Engineer: The target is a DNA-binding helix-turn-helix protein from Anaerofustis stercorihominis, possibly one domain of it: MHAIYKSDTSLISAITKRIIRISEERKISIHSLAESSGIPPTTVYSLFDGKSQNPGIGVIYSLSRALDMKMDEFFSCDEMEELYKSELK

The starting binder is a nanobody, with both chains numbered sequentially: QVQLVESGGGLVQAGDSLRLSCAASGRTSSTFLMGWFRQAPGKERERVASIITGIGVTDYADSVKGRFTISRDNAKRTLYLQMNTLKPEDTAVYYCAAEGYDGETYWGQGTQVTVSS

Folding the sequences together gives this model.
């Protein structure tokens, strides 16, 4: 039961949601994004397969560059706001 | 090479629940993202819910958040959409979709959901 409903307030969930929402808005596949980022496709895919829980800042930077976004633009989003709010007491 | 077949659609009353199923076959291990989309008459197809198959992260359109739940049974290779508290505005053809590591998006043929008031 718990395996199919991971917390959607974790850092990796916020990052993956951001990537998926942008890719859908722009009508591009994650595959295409991985190819344009210049990082190995397996590194990008590890965000989605449970192998990486804490992606390196360099990976996020390369993805943001492939999206033609500044790092602050990538992180200025509802997904990151939701993460922040989930940690308030 | 992934085939998707939806089932479970039908005619229901407002407030009812309905569960859609999407049976996946072929090279299903090559997919990393699955989801449900819908298209109402005269409107563009819109995303309803998605799930990242490897880590189980889900996301929903604002219009269905809290009412719909996406889930997956890995053993049966089946994606589900539990639709609770249905409204007439949920009336649409619902499509199952999967994105693969090969860069391809696979679509089912769709199943009609009609919600009467």

Where do they meet?

Analyst: On a mostly helical surface. Binder Phe32, Leu33, Ile52 and Ile55 cover a hydrophobic patch around target Ile20, Ile30 and Phe48. In the binder's CDR3 loop, Tyr101 lies against target Tyr45, while binder Arg47 and Asp59 form salt bridges with target Glu24 and Arg21. All structures and binding effects here come from computation, not measurement.

Engineer: Assume Leu33→Ile, Gly54→Ser and Gly103→Gln are introduced. Is binding predicted to drop?

Analyst: Yes, it is predicted to drop. Leu33 originally rests on target Ile20, and both glycines only graze the target. The mutant has no reliable pose to explain the loss, so the start remains the reference, our best design so far.

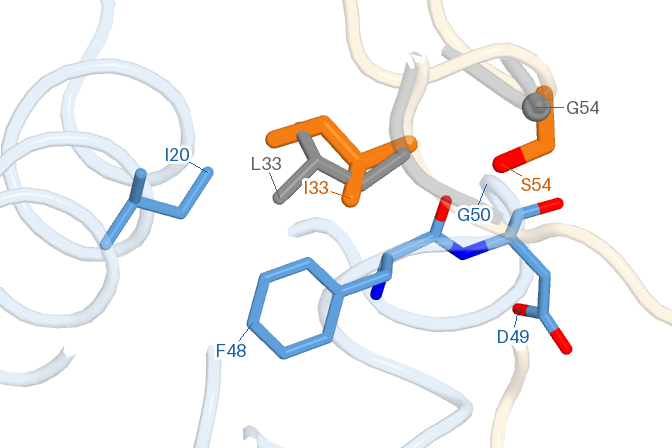
Leu33→Ile and Gly54→Ser overlaid on the reference pose, old side chains gray and new orange, with target Ile20, Phe48 and Asp49 blue. Throughout, dashed lines are the polar contacts of just the one model drawn; the text counts only contacts that most of the models share.

Engineer: How do Gly54→Glu, Val57→Leu and Gly103→Arg alter the interaction?

Analyst: The predicted interaction is about the same. Val57 sits against target Ser13 and Lys17, but the replacements cannot be placed confidently. None is kept.

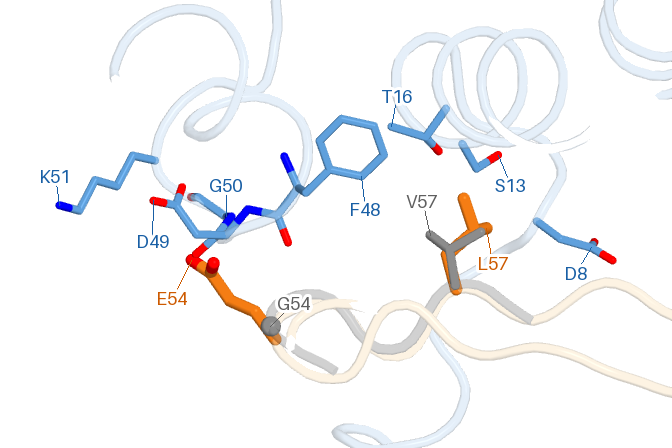
Val57→Leu and Gly54→Glu overlaid on the reference pose, near target Ser13, Phe48 and Asp49.

Engineer: Sum up the consequence of Phe32→Tyr.

Analyst: Large predicted improvement. This CDR1 ring keeps target Ile30 and Phe48 and adds Ile20. The pose shifts: binder Tyr101 gains backbone-to-backbone hydrogen bonds with target Ile30 and His31, while binder Asp59 loses its salt bridge. The added hydroxyl may favor a better seating of both loops. This becomes the reference.

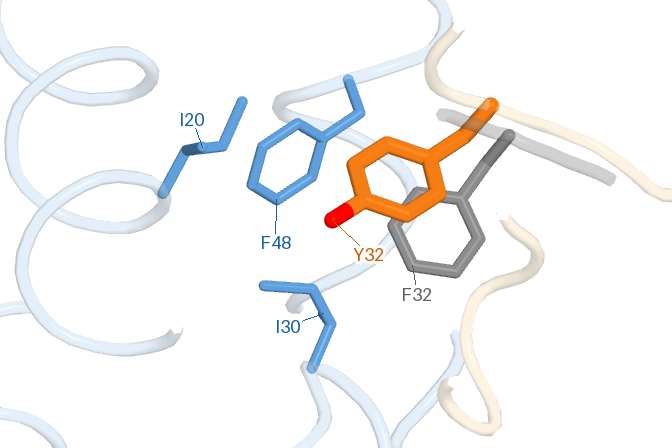
Phe32→Tyr beside target Ile20, Ile30 and Phe48.

Engineer: Evaluate Val57→Thr with Glu99→Arg: better binder, worse or equivalent?

Analyst: Better, by prediction, and both edits carry forward. In CDR2, threonine preserves valine's branched shape and packing while adding a hydrogen bond to target Ser13. In CDR3, Glu99 has no steady contact and Arg99 just brushes target Ile28. Either edit could be responsible.

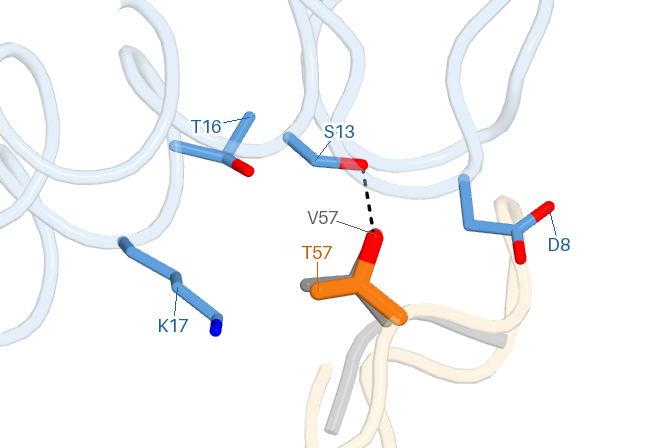
Val57→Thr beside target Ser13 and Lys17.

Engineer: Characterise the outcome of Ile55→Tyr with Asp59→Trp.

Analyst: Impaired predicted binding. In CDR2, Ile55 now rests on target Thr16. Tyrosine instead reaches target Ile12, Leu47, Phe48 and Gly50, but binder Ile52 loses Phe48. Trp59 gives up aspartate's faint contact with target Lys17. A wider reach need not mean a better fit.

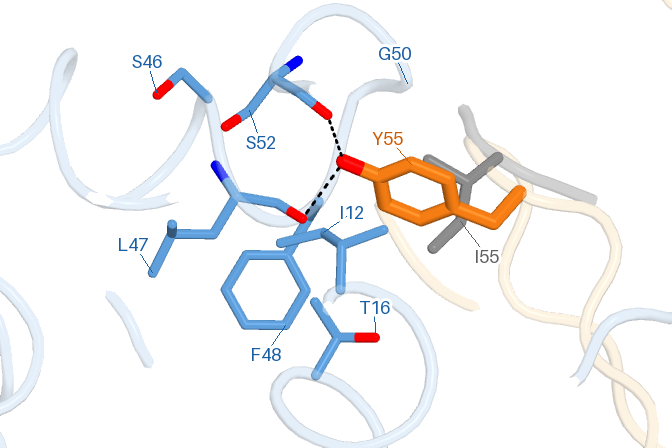
Ile55→Tyr among target Ile12, Leu47, Phe48 and Gly50.

Engineer: Describe the change in predicted affinity from Tyr32→Ile with Ile55→Tyr.

Analyst: Predicted affinity falls sharply. Ile32 keeps tyrosine's neighbors, but binder Leu33 and Ile52 lose target Ile20 and Phe48, respectively. Tyr55 sits much as in the previous mutant, so the steeper fall may reflect the missing ring at 32.

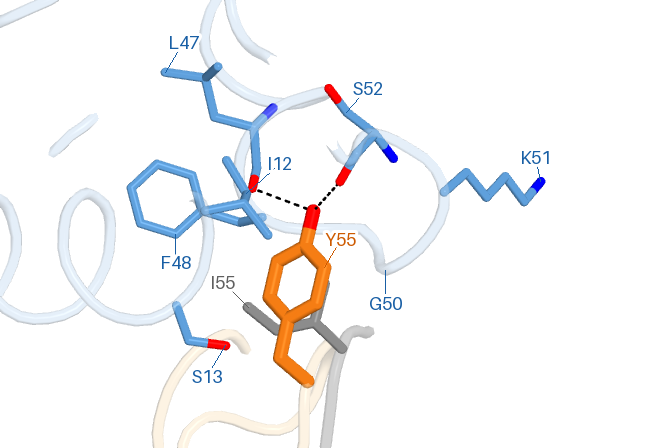
Ile55→Tyr near target Ile12, Leu47, Phe48 and Ser52.

Engineer: Assume Tyr32→Asp, Ile55→Pro and Thr58→Leu go in. Is binding predicted to drop?

Analyst: Yes, a steep drop is predicted, and the pose shifts. Pro55 retains target Thr16, and position 58 still skims target Lys17. Asp32 puts a charge against the hydrophobic patch, a plausible cost.

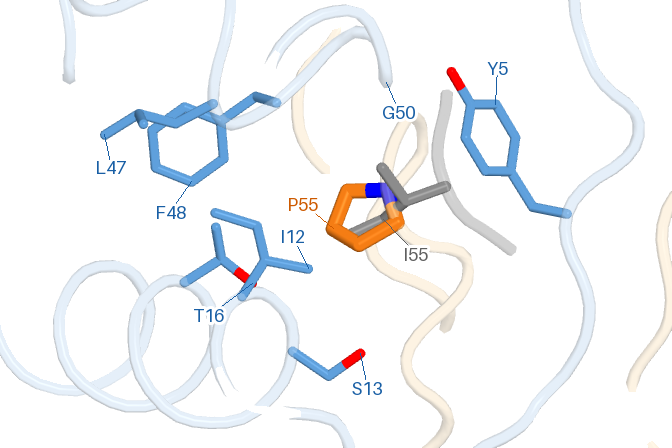
Ile55→Pro beside target Thr16 and Phe48.

Engineer: State how Ile55→Ala alters the interaction.

Analyst: The modelled interaction is diminished. Alanine gains a backbone hydrogen bond with target Phe48 but loses the packing against Thr16, suggesting that a methyl group is too small here.

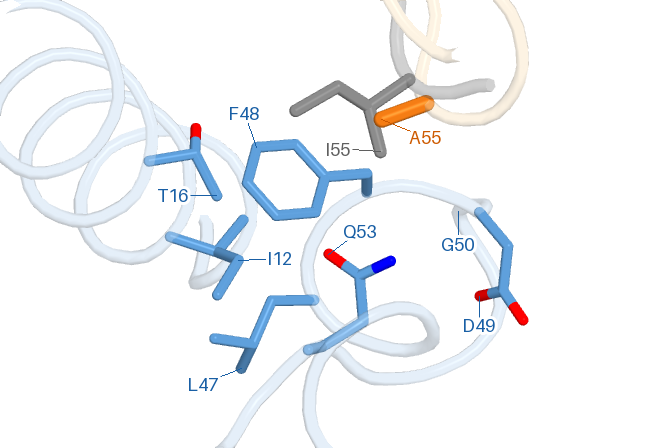
Ile55→Ala near target Thr16 and Phe48.

Engineer: Sum up the consequence of Tyr32→Arg.

Analyst: Large predicted decline. No dependable pose emerges, but a flexible, charged side chain probably suits target Ile20, Ile30 and Phe48 much less than tyrosine's ring does.

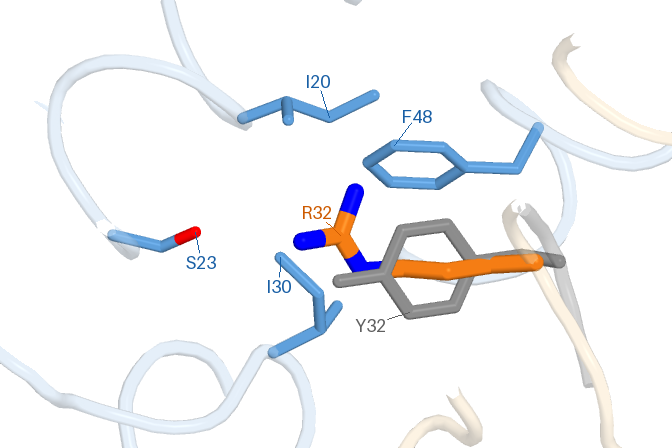
Tyr32→Arg overlaid on the reference pose, beside target Ile20, Ile30 and Phe48.

Engineer: Evaluate Ile55→Val: better, worse or equivalent?

Analyst: About equivalent in predicted binding. Valine trades target Thr16 for Ile12, Ser13 and Phe48, while binder Ile52 loses Phe48. The gains and losses may cancel, and the reference keeps isoleucine.

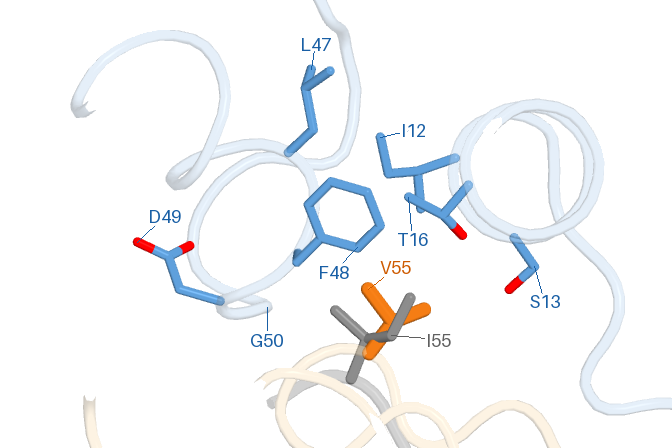
Ile55→Val among target Ile12, Ser13, Thr16 and Phe48.

Engineer: Characterise the outcome of Ile55→Leu, Gly100→Lys and Thr105→Glu.

Analyst: Improved predicted binding, making this the reference. Leucine keeps target Thr16 and adds Ile12 and Phe48. CDR3 positions 100 and 105 make no lasting target contact before or after, yet binder Arg99 gains a salt bridge to target Glu24, and Tyr101 a hydrogen bond to target Tyr45's backbone. Fuller packing or an indirect loop effect could explain the gain.

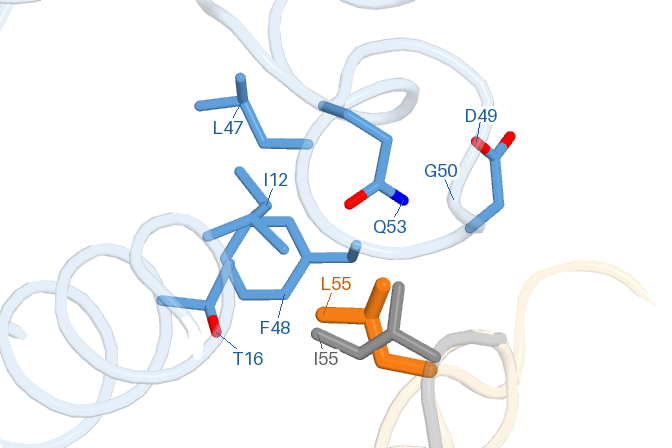
Ile55→Leu beside target Ile12, Thr16 and Phe48.

Engineer: How does predicted affinity change with Thr58→Ile and Tyr101→Trp?

Analyst: Predicted affinity falls a long way. In this reference, Thr58's backbone hydrogen-bonds to target Asp8 and Lys17, and Ile58 loses those bonds. Trp101 preserves the packing but lacks tyrosine's hydroxyl and the bond to target Tyr45. Either loss may matter.

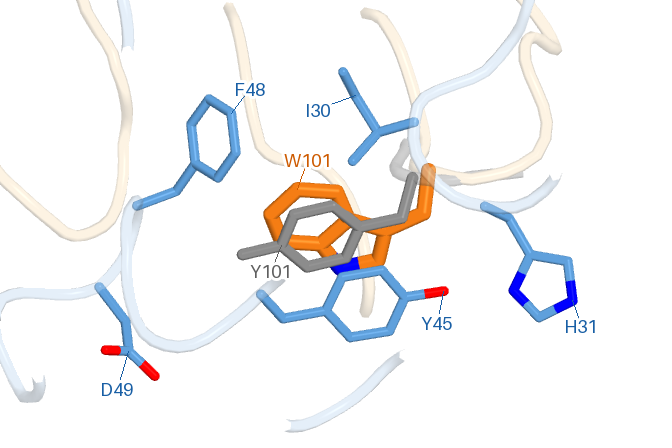
Tyr101→Trp beside target Ile30, His31, Tyr45 and Phe48.

Engineer: Assume Tyr32→Trp and Thr58→His are introduced. Is binding predicted to drop?

Analyst: Yes, it is predicted to drop heavily. Trp32 touches the same patch as tyrosine, but His58 loses the bond to target Asp8, and binder Tyr101 loses its bond to target Tyr45. The larger ring may disturb the neighboring fit.

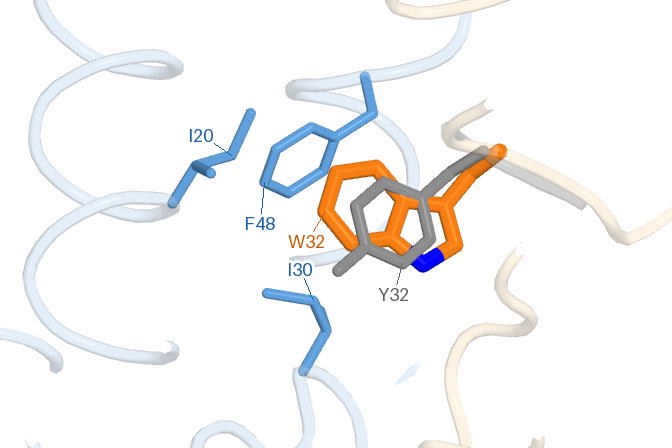
Tyr32→Trp against target Ile20, Ile30 and Phe48.

Engineer: State how Tyr32→Lys with Thr58→Lys alters the interaction.

Analyst: The computed interaction is greatly diminished, with no trustworthy pose. As with arginine, replacing the ring on the hydrophobic patch with a charge is a likely cause, though the edit at 58 may contribute.

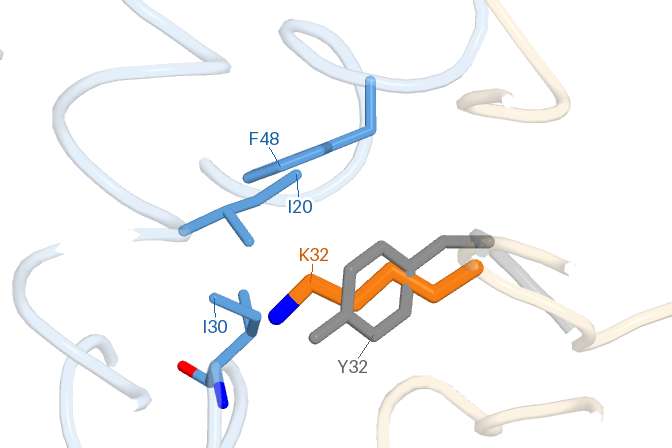
Tyr32→Lys overlaid on the reference pose, beside target Ile20, Ile30 and Phe48.

Engineer: Sum up the consequence of Leu55→Lys with Tyr101→Gly.

Analyst: Severe predicted decline. The new contacts are uncertain, but both original side chains lie on target Phe48. Charging one and deleting the other probably strips away hydrophobic cover.

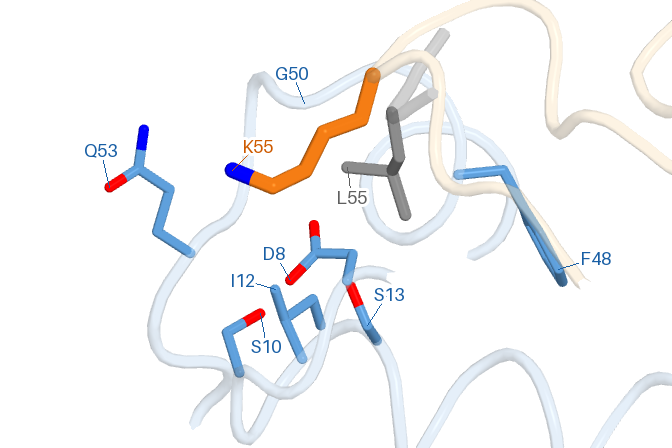
Leu55→Lys near target Ile12, Ser13 and Phe48.

Engineer: Evaluate Tyr32→Trp, Thr57→Leu and Arg99→Leu: better, worse or equivalent?

Analyst: A far worse binder, by prediction. Trp32 again keeps tyrosine's neighbors, but the leucines forfeit the hydrogen bond to target Ser13 and the salt bridge to target Glu24. The three effects cannot be separated.

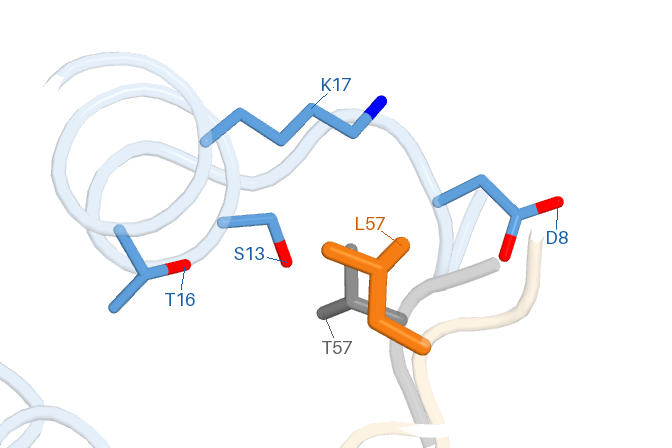
Thr57→Leu beside target Ser13 and Lys17.

Engineer: Characterise the outcome of Gly54→Phe, Tyr101→Glu and Gly103→Asn.

Analyst: Strongly impaired predicted binding, without a settled pose. The glycines scarcely meet the target, whereas Tyr101 covers target Ile30, Tyr45 and Phe48. A carboxylate presumably suits that surface poorly, though replacing glycines could also strain the loops.

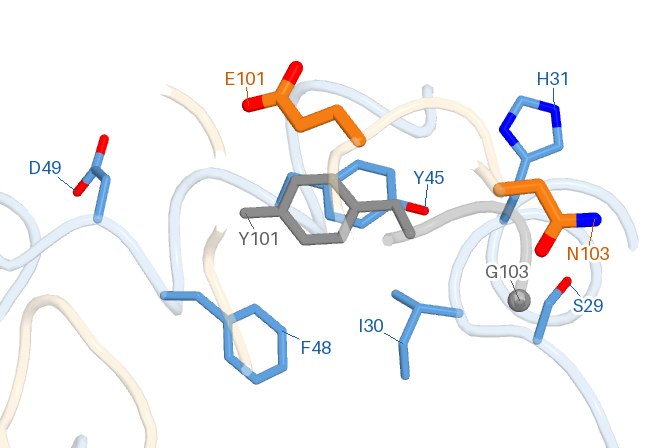
Tyr101→Glu and Gly103→Asn near target Ser29, Ile30, Tyr45 and Phe48.

Engineer: Which design comes out best overall?

Analyst: The one carrying Phe32→Tyr, Ile55→Leu, Val57→Thr, Glu99→Arg, Gly100→Lys and Thr105→Glu. Its interface is confidently modelled, and it is predicted to bind far better than the start: QVQLVESGGGLVQAGDSLRLSCAASGRTSSTYLMGWFRQAPGKERERVASIITGLGTTDYADSVKGRFTISRDNAKRTLYLQMNTLKPEDTAVYYCAARKYDGEEYWGQGTQVTVSS

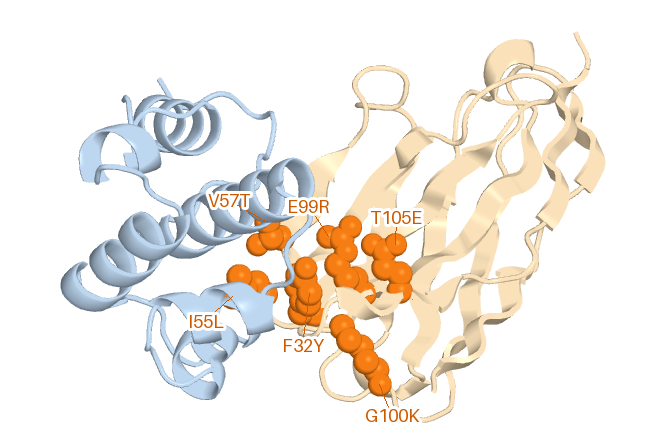
The final complex, target pale blue and binder pale orange, with changed side chains as orange spheres.

Engineer: What does this target want from a binder?

Analyst: The predictions favor covering target Ile20, Ile30 and Phe48 with binder Tyr32 and Tyr101, supported by Leu33 and Ile52. Tyr32 is the only gain traced to a single edit. Binder position 55 suits a medium aliphatic side chain: leucine, isoleucine or valine. Around that core, the favored design pairs binder Thr57 with target Ser13, Arg99 with target Glu24, and Thr58's backbone with target Asp8 and Lys17.

The predictions argue against arginine at binder position 32 and alanine at 55. With less certainty, because those edits come in combinations, they also discourage other charges, isoleucine or tryptophan at 32; tyrosine, proline or lysine at 55; and replacing Thr58 or Tyr101.